# Designing a minibinder against TusB

The target was sulfurtransferase complex subunit TusB from Methanobacteriales.

Target sequence: MRVGYIVTKTPAENGFNTFMQFLKLYMKKEEVYVYLIGDGVYCARKGHQQSVKIQKIIENGRLYALSEDLAARGISPGQTFPGTEIIPGYPELVVSIMEDMAQVLTF

Starting binder sequence: SRAKELYKEVIVEGLRPFFTWQAIEGGSVSPAYIKRLRRQFIDIVNNTSPSDPVGLKRALDELMAQ

The two are predicted to dock like this:
Amino acid sequence: MRVGYIVTKTPAENGFNTFMQFLKLYMKKEEVYVYLIGDGVYCARKGHQQSVKIQKIIENGRLYALSEDLAARGISPGQTFPGTEIIPGYPELVVSIMEDMAQVLTF
Amino acid sequence: SRAKELYKEVIVEGLRPFFTWQAIEGGSVSPAYIKRLRRQFIDIVNNTSPSDPVGLKRALDELMAQ
């Protein structure tokens, strides 16, 4: 079963810890797809204190970051973790979620 | 911009019924009906400008009222 995680929180926010707790419940059993939007795209930027957790998502699932949200925050593709997949826009995000996900959680 | 932030919120909130509605109904809603609504949701997003979050919300509310 594919489980999608829409993440709007930075690694420094309490909502990130809640997201990680839910992710731990599903990562062993389900295919994990993480969609970083808004301020959540900071999770994809190298150098933050939660980097090891993000690298685990990339190793065991898929990590997506919205192109326009990265650009608005001055984050270039080279500043993101290797393996971060860039989604061009919200229409492509909605297609990916609606066509491929069985469950979606938002943080 | 404020319009772009509201647009994001409308999309995220609009997705909730597709994943909560099925749980609440206990699987009584037909898979074909859900597939049609999901396709229509995609079409609405593709045809609505990010500068018009009010129009997006109105269209999505009308969709879910069916």

All structures and binding effects here were predicted by computation, and none was measured.

## 1. Phe18→Gln

After Phe18→Gln, the binder was predicted to bind far more loosely than the starting design. Phe18, in the binder's first helix, had rested against target Met98, and the variant could not be placed on TusB with confidence. An aromatic ring suits the flexible, nonpolar side chain of methionine, and a polar amide was probably a poor substitute.

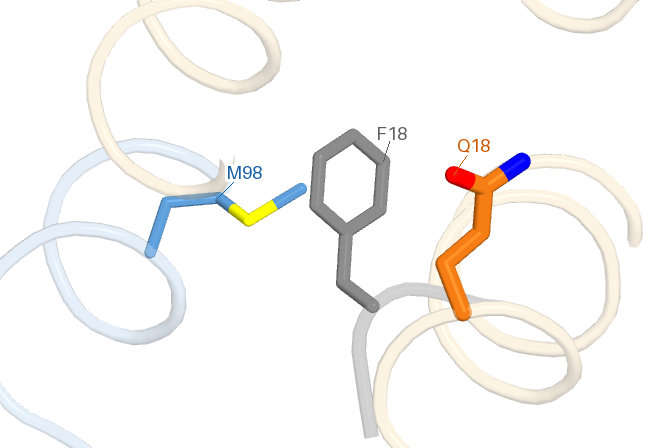
Phe18→Gln beside target Met98, with the variant laid onto the earlier pose, the old side chain gray, the new one orange and the target blue. The close-ups each come from a single predicted structure, whose polar contacts are dashed; a bond that most other predictions lack is treated as absent in the text.

## 2. Arg38→Phe

Given Arg38→Phe, binding was expected to be greatly diminished relative to the starting design. From the binder's second helix, Arg38 had lain against target Met98 and donated a hydrogen bond to its backbone. No reliable complex emerged for the variant, perhaps because phenylalanine could offer nonpolar surface but no such bond.

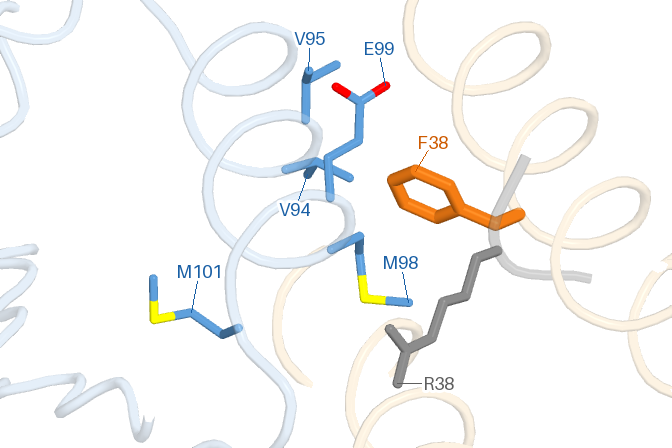
Arg38→Phe with target Val94, Val95, Met98, Glu99 and Met101.

## 3. Arg36→Glu

Arg36→Glu made predicted binding much stronger, and this variant became the current lead. Neither side chain at this second-helix position held a steady contact with TusB. Elsewhere, binder Lys8 gained packing and a salt bridge with target Glu68, and binder Val12 reached target Ile37. Binder Tyr7, Leu15 and Phe19 eased away from target Tyr90, Met98 and Ala102, respectively.

The benefit was presumably indirect. A glutamate near the binder's own Lys35 and Arg39 may have relieved a crowding of positive charge and steadied the helix.

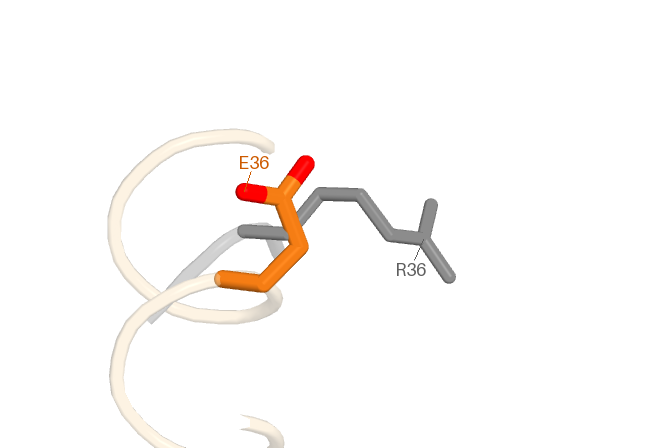
Arg36→Glu, with no target residue near enough to be drawn.

## 4. Leu15→Ile

When the binder underwent Leu15→Ile, its complex was predicted to form far less readily than that of the current lead. Leu15, in the first helix, had touched target Ile97, while isoleucine touched both Ile97 and Met98. However, binder Lys8 lost target Glu68 and binder Val12 lost target Ile37. Isoleucine branches close to the backbone and may have changed how the helix sat, at a cost that outweighed the added contact.

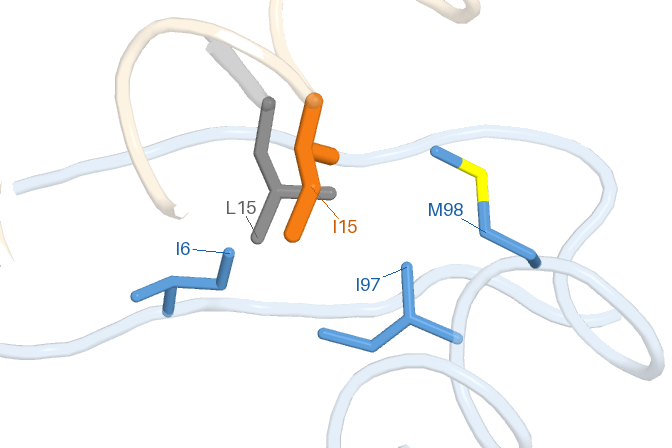
Leu15→Ile with target Ile6, Ile97 and Met98.

## 5. Lys8→Ile

Due to Lys8→Ile, the modelled interaction was severely undermined. In the current lead, this first-helix lysine lay against target Tyr90 and formed salt bridges with Glu68 and Asp69. Isoleucine kept the Tyr90 contact and reached target Ile37, but could not pair with either carboxylate. This acidic patch appeared to need a long, positively charged partner more than extra nonpolar packing.

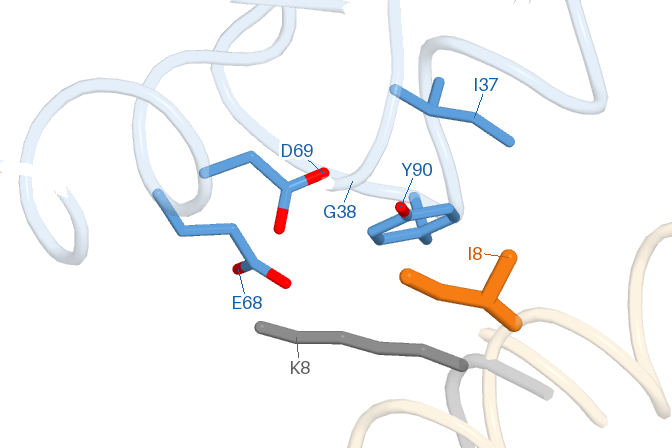
Lys8→Ile with target Ile37, Gly38, Glu68, Asp69 and Tyr90.

## 6. Tyr7→Trp and Tyr33→Phe

After Tyr7→Trp and Tyr33→Phe, the binder was predicted to bind about as well as the current lead. Tyr7, in the first helix, had only grazed target Tyr90 and Pro91, whereas the larger indole settled against both. Position 33, in the second helix, had no lasting target contact with either ring. The added packing brought no clear gain to the pair, and neither replacement was kept.

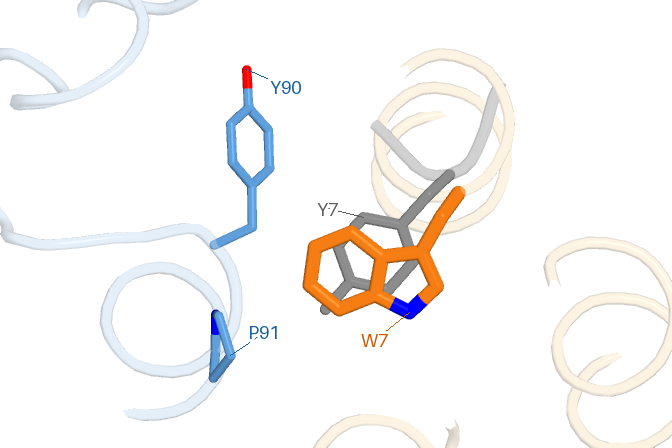
Tyr7→Trp with target Tyr90 and Pro91.

## 7. Tyr7→Trp and Asn46→Arg

Given Tyr7→Trp and Asn46→Arg, expected binding fell far below that of the current lead. Trp7 again lay against target Tyr90 and Pro91, while second-helix position 46 only brushed target Pro91 and Val95, before and after. Binder Ile11 lost target Tyr90, binder Arg16 lost target Thr106, and binder Gln22 lost its hydrogen bond to the backbone of target Ala102. Since tryptophan had just been tolerated, suspicion fell on Arg46, though this variant did not isolate it.

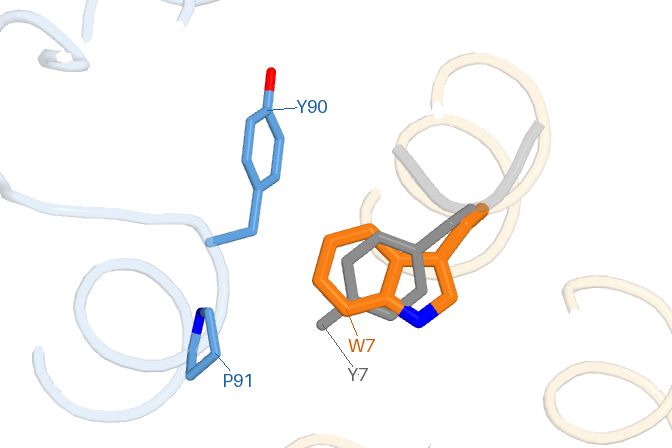
The Tyr7→Trp replacement beside target Tyr90 and Pro91.

## 8. Asn46→Arg

Asn46→Arg alone made predicted binding much weaker than in the current lead. Arginine made firmer contact with target Pro91 than asparagine had, but binder Lys8 lost its salt bridge to target Glu68 and came near the like charge of target Arg73. Binder Val12 also exchanged target Ile37 for Ile6. In this background, the longer side chain may have nudged the whole binder into a less favorable position.

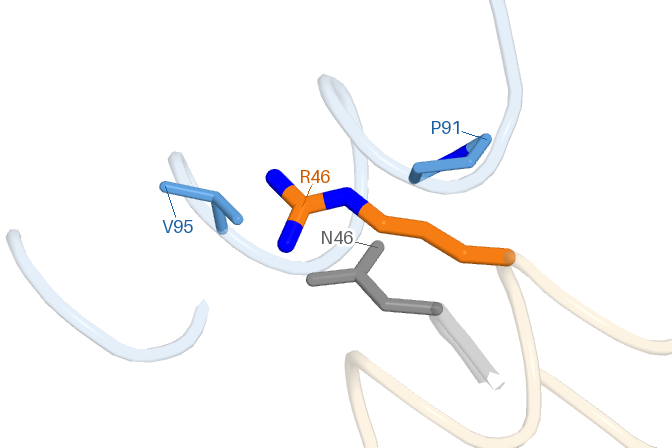
Asn46→Arg with target Pro91 and Val95.

## 9. Phe19→Thr

With Phe19→Thr, the complex was predicted to form far less readily. In the current lead, this first-helix ring spanned target Ile97 and Met98 on a helix and Gln103 and Val104 on a strand. Threonine retained only the strand contacts, and was probably too small and polar to fill the space between the two elements.

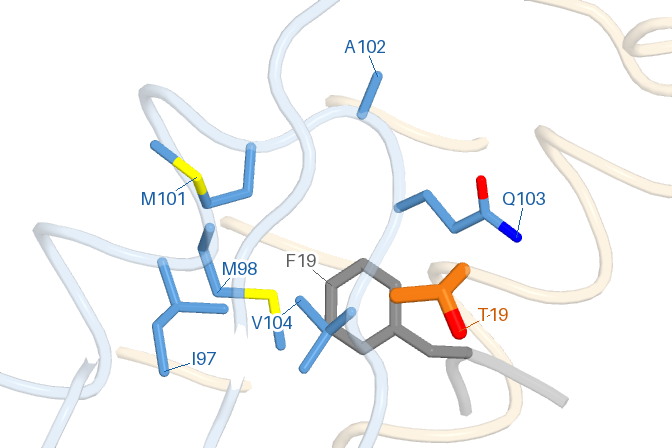
Phe19→Thr with target Ile97, Met98, Met101, Ala102, Gln103 and Val104.

## 10. Gln40→Arg

Gln40→Arg left the modelled interaction essentially undisturbed, and the current lead was retained. Neither residue at this second-helix position engaged TusB steadily, which probably explained why the added charge was tolerated. Binder Val12 lost its contact with target Ile37 at no evident cost, so that contact alone seemed dispensable.

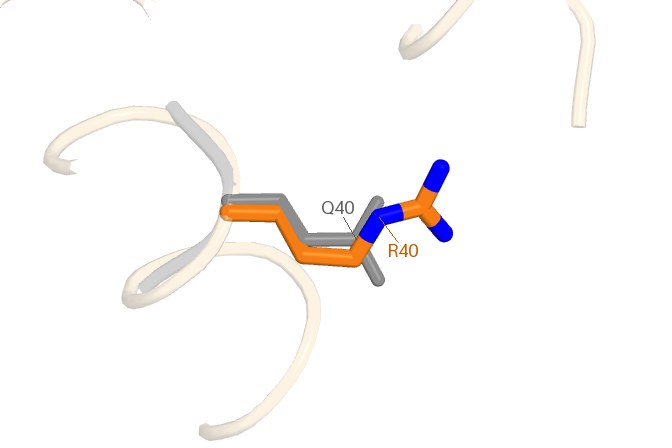
Gln40→Arg, with no target residue within drawing distance.

## 11. Val45→Glu

After Val45→Glu, the binder was expected to bind far more loosely than the current lead. Val45, in the second helix, had sat against target Pro91 and Val94, and the variant had no dependable bound arrangement. Glutamate there would probably have had to shed water against a nonpolar surface, with no countercharge to compensate.

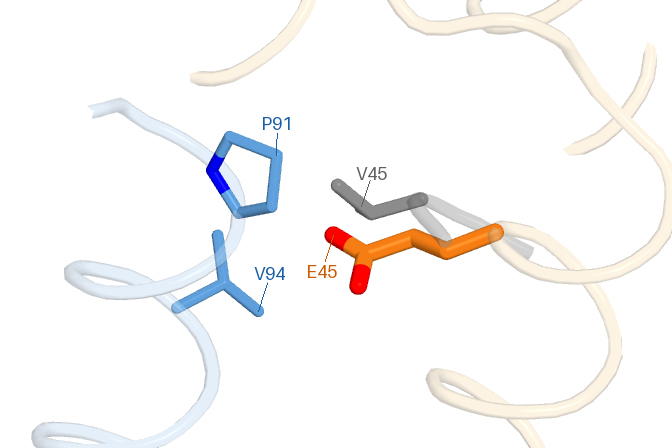
Val45→Glu beside target Pro91 and Val94, with the variant laid onto the earlier pose.

## 12. Phe19→Trp

Given Phe19→Trp, predicted binding was sharply diminished relative to the current lead. Phenylalanine had fitted among target Ile97, Met98, Gln103 and Val104, but with tryptophan the binder's placement became uncertain. Taken with the threonine result, this suggested a site with a narrow size preference, for which an indole was too bulky.

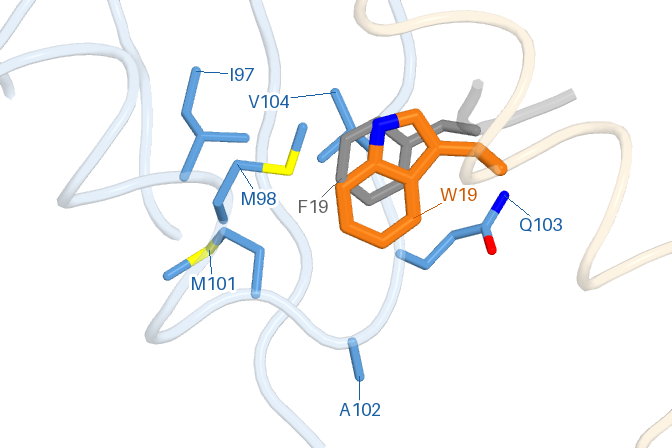
Phe19→Trp with target Ile97, Met98, Met101, Ala102, Gln103 and Val104.

## 13. Lys4→Arg and Tyr7→Trp

Lys4→Arg and Tyr7→Trp together made predicted binding stronger, and both joined Glu36 in the current lead. Early in the first helix, Lys4 had scarcely reached target Glu68, whereas arginine formed a salt bridge with it. Trp7 turned the glancing approach of tyrosine into packing against target Tyr90 and Pro91.

The reach of arginine plausibly suited the acidic patch, as the broad indole suited the target's rings. Neither replacement was tested alone, so the gain belonged to the pair.

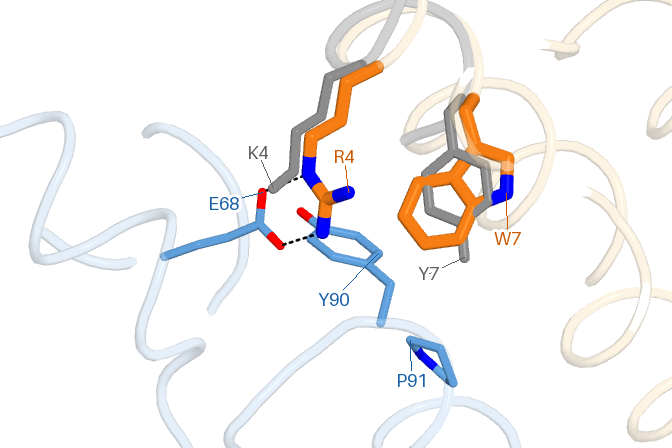
Lys4→Arg and Tyr7→Trp with target Glu68, Tyr90 and Pro91.

## 14. Pro17→Asp

When the binder underwent Pro17→Asp, its complex was predicted to form more readily, and the replacement was added to the current lead. Neither residue made a steady target contact. Nearby, binder Leu15 gained target Ile6 and Met98, while in the other helix Val45 drew away from target Pro91. Proline lacks the backbone amide hydrogen that a regular helix uses, so replacing it may have let the first helix seat Leu15 better.

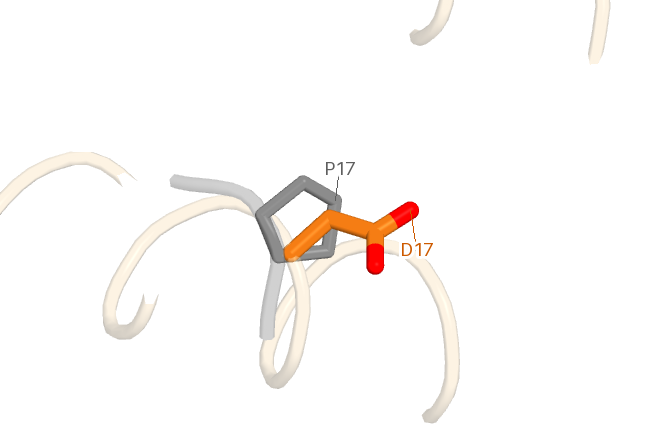
Pro17→Asp, with no target residue close enough to appear.

## 15. Arg16→Lys

With Arg16→Lys, the computed interaction was largely undisturbed, and the current lead kept its arginine. This first-helix residue had leaned on target Thr106, which lysine hardly touched, and binder Val45 regained target Pro91 in the variant. Close packing against Thr106 therefore seemed to matter little, at least with the positive charge preserved.

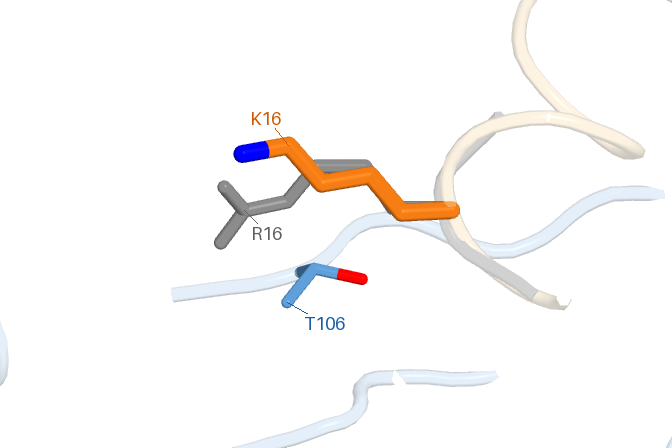
Arg16→Lys with target Thr106.

## 16. Phe19→Leu and Ile42→Arg

After Phe19→Leu and Ile42→Arg, the binder was predicted to bind far more loosely than the current lead. Leu19 kept target Gln103 and Val104 and added Ala102, but gave up Ile97 and Met98. In the second helix, Ile42 had covered target Val95 and Met98, whereas arginine held only Val95. Both replacements thus withdrew nonpolar cover from Met98, a plausible cause of the decline, although their shares could not be separated.

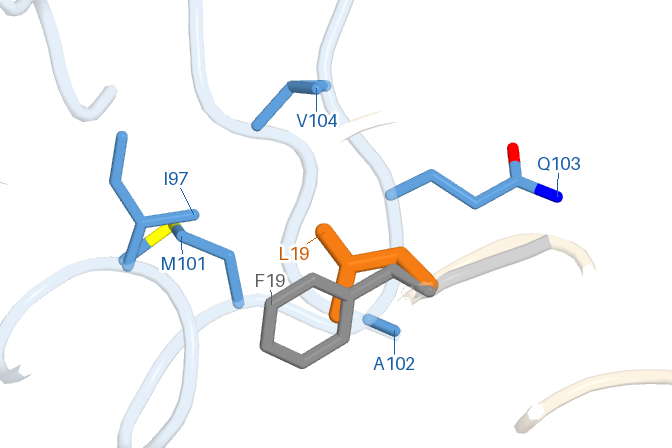
Phe19→Leu with target Ile97, Met101, Ala102, Gln103 and Val104, the old binder laid onto the new pose.

## 17. Gln40→Arg and Asn46→Arg

Given Gln40→Arg and Asn46→Arg, expected binding was about the same as in the current lead, and neither was adopted. Position 40 still had no steady target contact, position 46 traded a faint touch on target Pro91 for one on Val95, and binder Val45 regained Pro91.

The earlier penalty for Arg46 therefore seemed to depend on context. Either Arg40 or the replacements adopted since could have offset it, and the contacts did not reveal which.

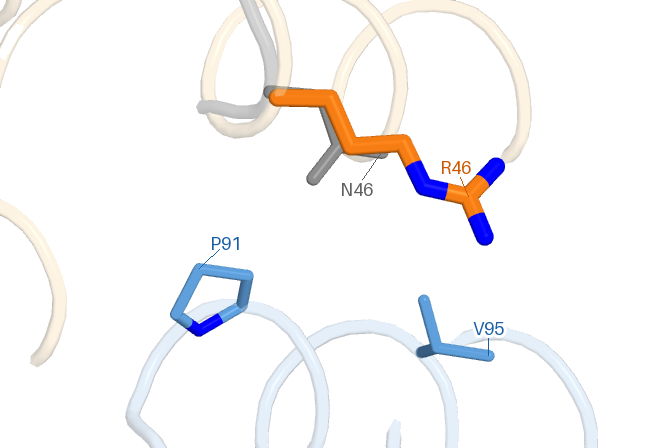
The Asn46→Arg replacement beside target Pro91 and Val95.

## 18. Trp7→Met and Val45→Glu

Trp7→Met and Val45→Glu made predicted binding much weaker than in the current lead. Trp7 had covered target Tyr90 and Pro91, and Val45 had met target Val94, but the variant gave no trustworthy complex. Glu45 alone had done the same to an earlier lead and may have sufficed here, leaving the effect of methionine unknown.

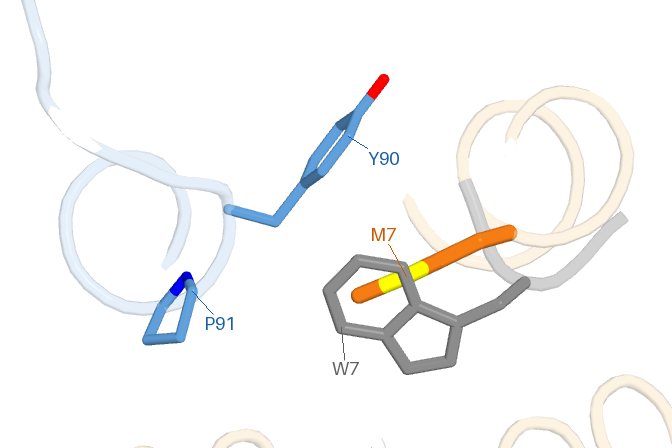
Trp7→Met with target Tyr90 and Pro91.

## The final design and what TusB favored

The best design was variant 14, which carried Lys4→Arg, Tyr7→Trp, Pro17→Asp and Arg36→Glu. Its interface was modelled with confidence, and its predicted binding was far better than that of the starting design.

Final binder sequence: SRARELWKEVIVEGLRDFFTWQAIEGGSVSPAYIKELRRQFIDIVNNTSPSDPVGLKRALDELMAQ

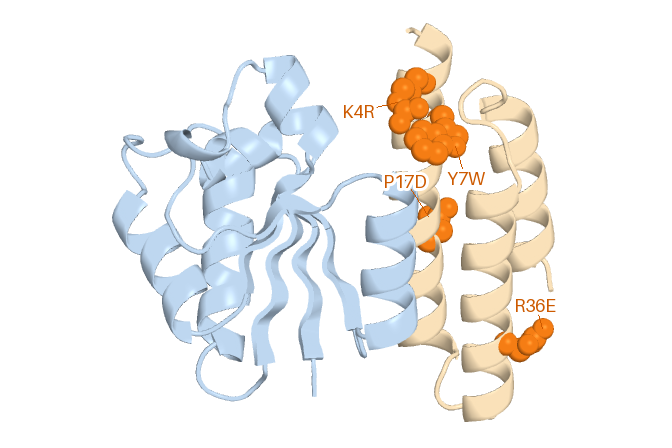
The whole final complex, with the target pale blue, the binder pale orange and the side chains that differ from the start as orange spheres.

The predictions favored a closely fitted nonpolar core around target Val94, Val95, Ile97 and Met98, supplied by binder Leu15, Phe18, Phe19, Phe41, Ile42 and Val45. Shape appeared to count as much as hydrophobicity: leucine was preferred to isoleucine at position 15, and phenylalanine to threonine or tryptophan at 19. Beside this core, binder Arg38 donated hydrogen bonds to the target backbone at Met98 and Met101, as binder Gln22 did at Ala102.

Opposite target Glu68 and Asp69, the predictions favored long, positive side chains, most clearly binder Lys8. Binder Arg4 helped in combination with Trp7, which covered target Tyr90 and Pro91 alongside binder Ile11 on Tyr90. Away from the interface, binder Asp17 and Glu36 were favored, possibly for their effects on the helices.

The changes to avoid, by these predictions, were a polar side chain at binder position 18, a different size at 19, a negative charge at 45, and nonpolar replacements for Lys8 or Arg38. Arginine at 46 was a risk that depended on the rest of the sequence.